Scientist: The binder covers a patch on a metallopeptidase family protein from Eubacteriales, made up of a helix, the strands beside it and nearby loops.

The target is: MVDFDQFCQIAEEINAELPASFFKELNGGVQADPNRKVHPKSVGDELVIMGEYHRDYYFGRYIVLYYGSFLQVYGNAPEEVWRRQLDHTIRHEFRHHLESLAGERDLEIEDAVRLAQYQDRYRGEF

The starting nanobody is: QVQLVESGGGLVQAGGSLRLSCAASGFTFSDSSAYWYRQAPGKEREWVAAIIGGDGIMRYADSVKGRFTISRDNAKNTVYLQMNSLKPEDTAVYYCNVKWRSTAGLIRFYWGQGTQVTVSA

How do they fit together?

Colleague: The binder's CDR3 pairs with the target strand at Val30 and Ala32 and reaches the helix around Cys8 and Glu12. CDR1, CDR2 and the framework meet the target loop at Tyr58 and Phe59. Numbering is sequential along each chain, with no antibody scheme. All structures and outcomes here are computed, and none is measured.

Scientist: Assume L106Y is introduced in CDR3. Is binding predicted to drop?

Colleague: Yes, it's predicted to drop, so the starting design remains the running best. Leu106 nestles between helix and strand, against the target's Cys8, Ala11, Glu12, Val30 and Ala32. The mutant has no reliable pose, so I can only infer that tyrosine's hydroxyl may suit this largely nonpolar spot poorly.

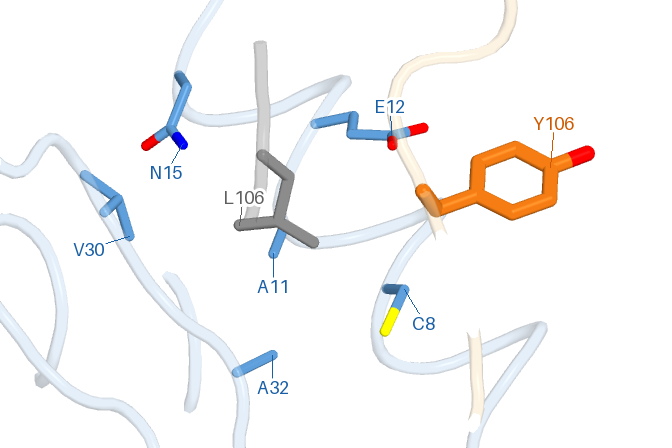
L106Y is overlaid on the earlier pose, with the old side chain gray, the new one orange, and target Cys8, Ala11, Glu12, Asn15, Val30 and Ala32 blue. Each close-up shows one of several predicted models, with close polar atoms joined by dashes; the discussion ignores those that don't recur across predictions.

Scientist: Would the I107M mutant outcompete the running best?

Colleague: No, it's expected to lose. Ile107, in CDR3, forms backbone hydrogen bonds with target Val30 and Ala32 and leans on Gln31. With methionine, the binder can't be placed with confidence. Isoleucine's beta-branched side chain favors an extended backbone, which may support that strand pairing.

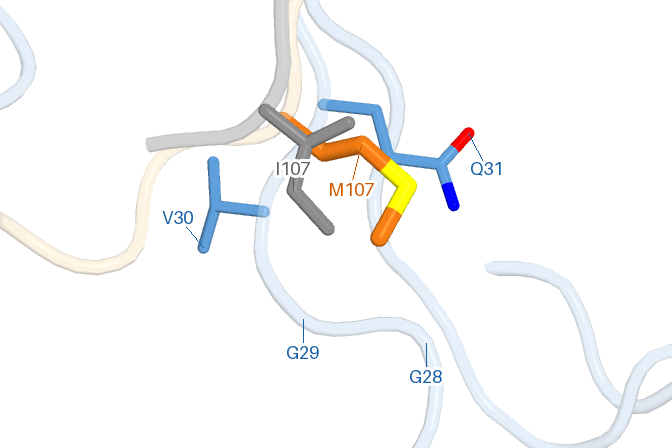
I107M is shown with target Gly28, Gly29, Val30 and Gln31.

Scientist: Does R108T make the binder stick better?

Colleague: No, it makes predicted binding worse. Arg108 reaches from CDR3 to form salt bridges with Asp5 and Glu12 on the target helix, and rests against Cys8. The mutant's pose is uncertain, but short, neutral threonine presumably can't replace a long positive side chain on this acidic face.

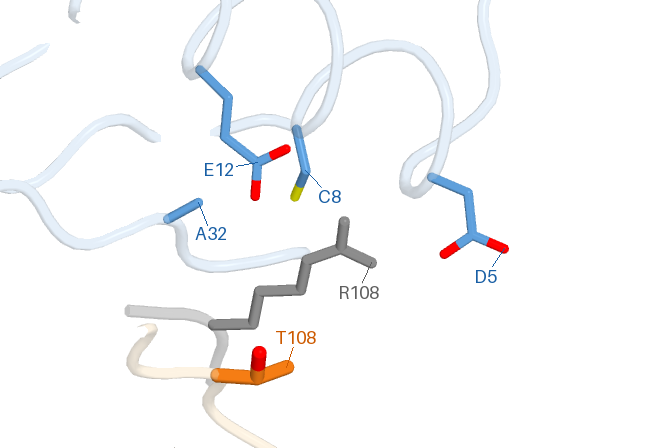
R108T is overlaid on the earlier pose, with target Asp5, Cys8, Glu12 and Ala32.

Scientist: Tell me whether Y35S raises, lowers or preserves binding.

Colleague: It preserves it, by prediction. Tyr35 in CDR1 lies against target Phe59, whereas serine makes no lasting contact. That ring seems dispensable, perhaps because the binder's Trp47 and Ala50 also meet Phe59. With no gain, the swap isn't kept.

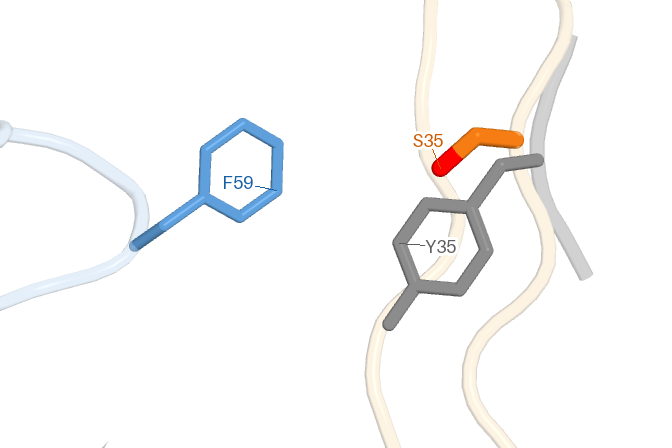
Y35S is shown with target Phe59.

Scientist: What's the verdict on G105N?

Colleague: Favorable: stronger predicted binding. Gly105 in CDR3 only grazes target Val30. Asparagine settles against Glu12 and Asn15 on the target helix, hydrogen-bonding to the backbone of Glu12 while its own backbone bonds to Asn15. Binder Thr103 also gains packing and a hydrogen bond with Glu12, though Ala104 and Trp111 stop packing against target Glu12 and Asp33, respectively. The new polar contacts probably outweigh those losses. This mutant becomes the running best.

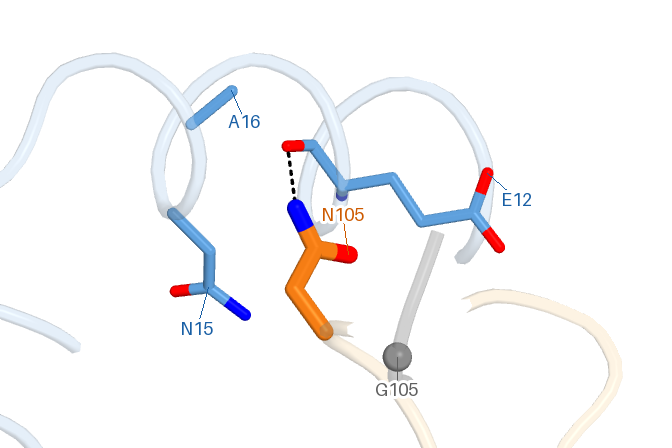
G105N is shown with target Glu12, Asn15 and Ala16.

Scientist: Suppose R59N is added. Is binding predicted to drop?

Colleague: Yes, it's predicted to drop, so Arg59 stays. This CDR2 arginine lies against target Tyr58, which asparagine hardly reaches. A long side chain with a flat, charged tip likely covers the aromatic ring better.

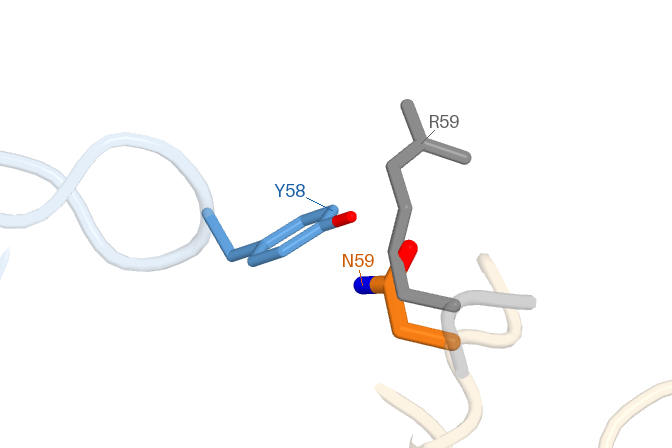
R59N is shown with target Tyr58.

Scientist: Would the K99R mutant outcompete the running best?

Colleague: Yes, it's predicted to, and the swap is carried forward. In the design it replaces, Lys99 in CDR3 touches target Gln31 and hydrogen-bonds to it. Arginine only brushes that residue, so the contacts don't explain the gain.

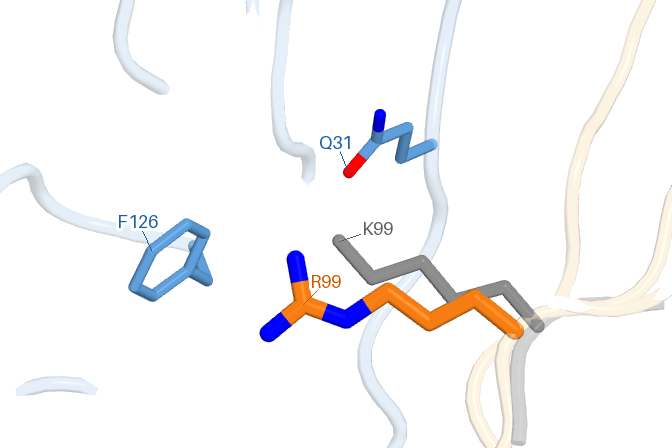
K99R is shown with target Gln31 and Phe126.

Scientist: Does F109W give the binder a better hold?

Colleague: Yes, it improves predicted binding greatly and joins the running best. Phe109 in CDR3 sits against target Gln31, Ala32, Asp33 and Val64, with a backbone hydrogen bond to Ala32. Tryptophan keeps all of that and adds a hydrogen bond to Gln31. Binder Leu106 now touches Gln31 too, and Ser102 regains a hydrogen bond to target Glu12 seen in the starting design. The broader ring, with its NH donor, plausibly suits this partly polar surface.

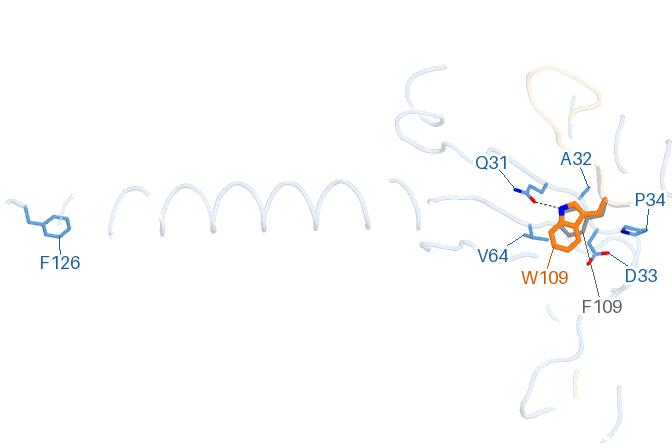
F109W is shown with target Gln31, Ala32, Asp33, Pro34, Val64 and Phe126.

Scientist: Does R99H raise, lower or preserve binding?

Colleague: It lowers predicted binding, so Arg99 stays. Arginine and histidine both just skim target Gln31, leaving no clear explanation in the contacts. Arginine's reach or broadly spread charge might matter, but that is conjecture.

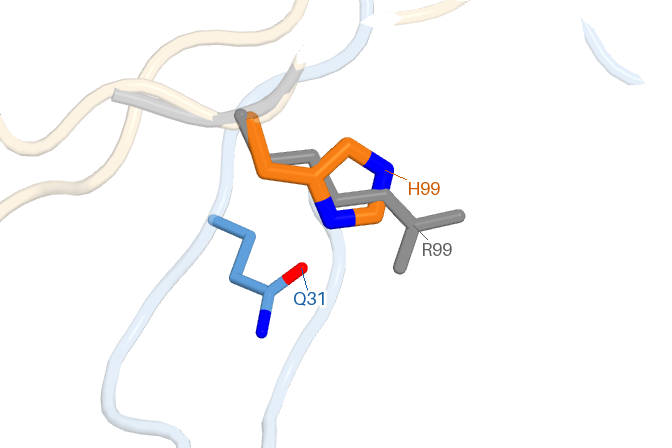
R99H is shown with target Gln31.

Scientist: What's the binding verdict on I107V?

Colleague: Indifferent: no real change is predicted, and Ile107 stays. Valine keeps the backbone bonds to target Val30 and Ala32 and the contact with Gln31, although binder Ser102 loses its bond to Glu12. Valine is beta-branched and methionine isn't, which supports the idea that branching helps here.

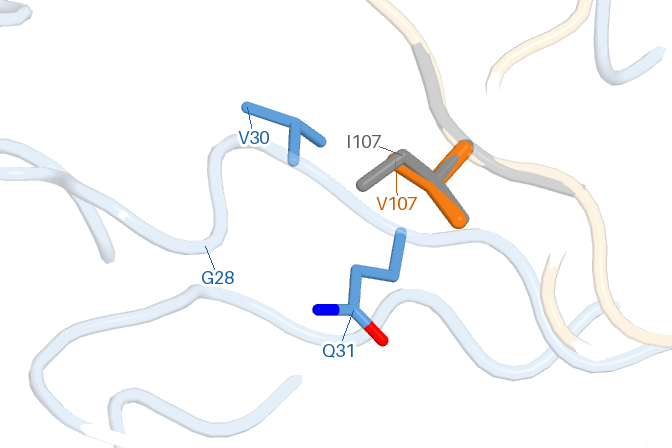
I107V is shown with target Gly28, Val30 and Gln31.

Scientist: Assume W100L is introduced. Is binding expected to fall?

Colleague: No, it's predicted to stay level, so the swap is set aside. Neither side chain at this CDR3 position holds a consistent contact with the target. Elsewhere, binder Trp111 regains its packing against target Asp33 while Arg108 loses its salt bridge to Glu12, changes that may offset each other.

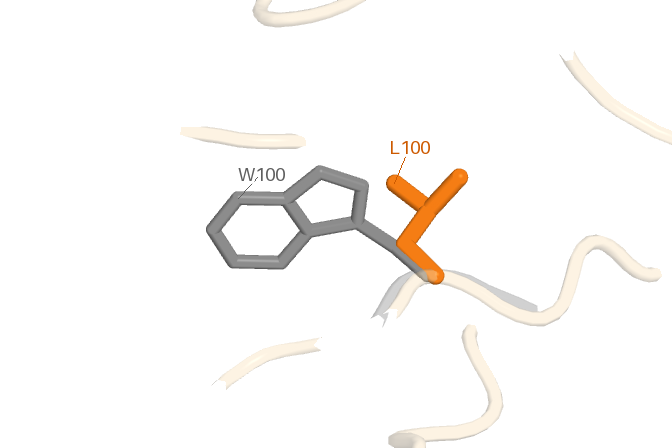
W100L is shown, with no target residue near enough to draw.

Scientist: Would the A104N mutant beat the running best to the target?

Colleague: Plausibly not; they're predicted to be evenly matched, and Ala104 stays. In the running best this CDR3 alanine has no stable target contact, and asparagine finds none either. Its amide apparently lacks a partner.

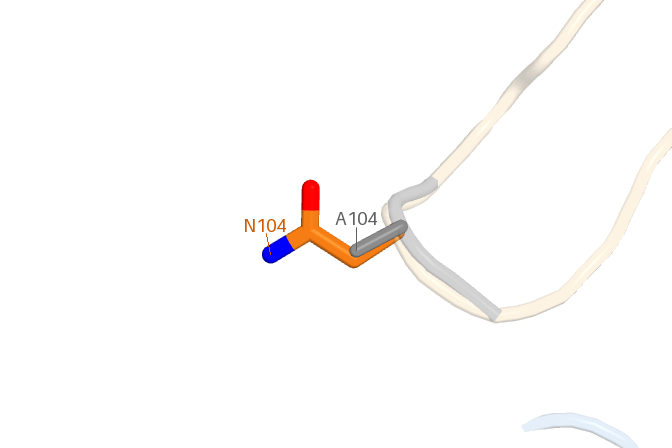
A104N is shown, with no target residue near enough to draw.

Scientist: Does R99P make the binder stick better?

Colleague: No, predicted binding is far worse, so Arg99 remains. Its faint contact with target Gln31 disappears, and binder Leu106 also loses touch with Gln31. That seems little for so large a drop. Proline restricts the backbone and lacks an amide hydrogen, so it may distort the base of CDR3.

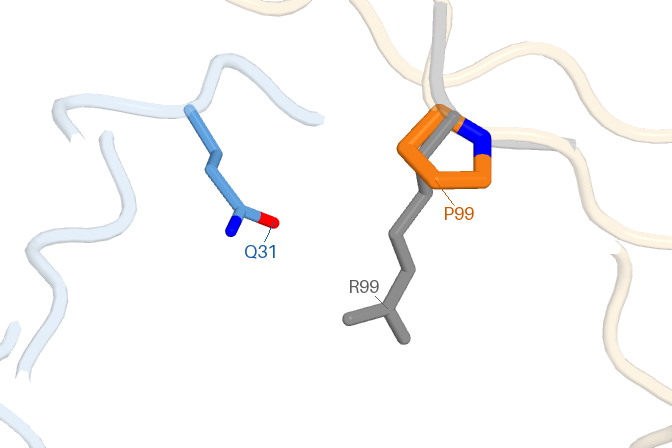
R99P is shown with target Gln31.

Scientist: Say whether S102N raises, lowers or preserves binding.

Colleague: It's predicted to preserve it, and the running best is unchanged. Ser102 in CDR3 hydrogen-bonds to target Glu12, while asparagine makes no persistent contact. That bond probably adds little, since I107V also loses it without evident cost.

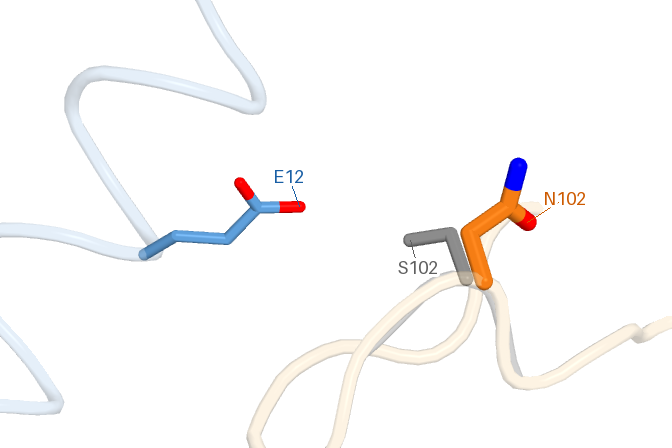
S102N is shown with target Glu12.

Scientist: What's the verdict on L106F?

Colleague: Indifferent: predicted binding is about the same, so Leu106 stays. Phenylalanine keeps leucine's contacts with target Cys8, Ala11, Glu12, Val30 and Ala32, but not Gln31. Binder Asn105 gains contact with target Phe23 and a backbone bond with Val30. In exchange, Asn105 and Thr103 lose hydrogen bonds to target Glu12, and Trp47 leaves target Phe59. A ring evidently fits, which points to the hydroxyl as tyrosine's problem, though L106Y belongs to an earlier background.

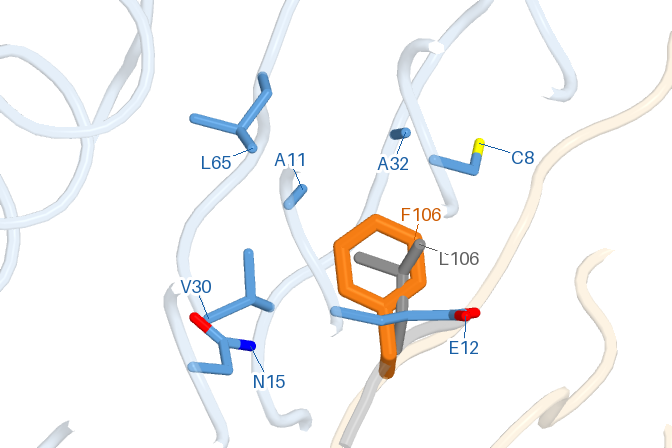
L106F is shown with target Cys8, Ala11, Glu12, Asn15, Val30, Ala32 and Leu65.

Scientist: Which design is best overall?

Colleague: The one carrying G105N, K99R and F109W. It's predicted to bind far better than the start, with a confidently modelled interface.

Its sequence is: QVQLVESGGGLVQAGGSLRLSCAASGFTFSDSSAYWYRQAPGKEREWVAAIIGGDGIMRYADSVKGRFTISRDNAKNTVYLQMNSLKPEDTAVYYCNVRWRSTANLIRWYWGQGTQVTVSA

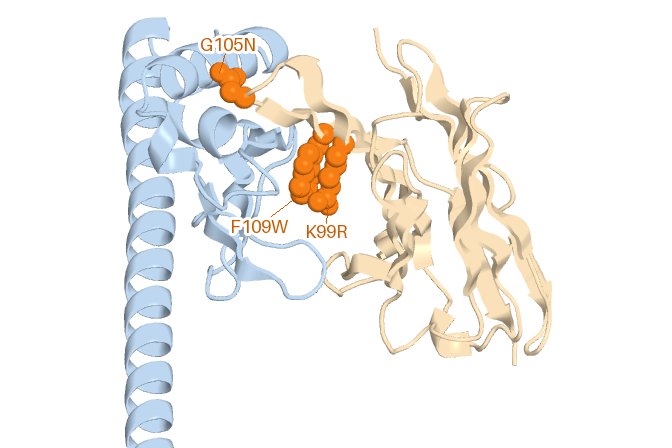
The whole complex is shown with the target pale blue, the binder pale orange, and the side chains changed by G105N, K99R and F109W as orange spheres.

Scientist: So what does this target want from a binder?

Colleague: The predictions favor a CDR3 that pairs with the target strand while holding the helix. Along the strand, that means beta-branched isoleucine or valine at binder position 107 and tryptophan at 109. Between strand and helix, 106 suits nonpolar leucine or phenylalanine. On the helix, Asn105 supplies hydrogen bonds and Arg108 meets the target's acidic Asp5 and Glu12. Arginine is also favored at 59, against target Tyr58, and at 99, for reasons that remain unclear.

Binder positions 35, 100, 102 and 104 tolerate their swaps without benefit. The predictions argue against tyrosine at 106, methionine at 107, short neutral replacements for Arg59 or Arg108, and histidine or especially proline at 99.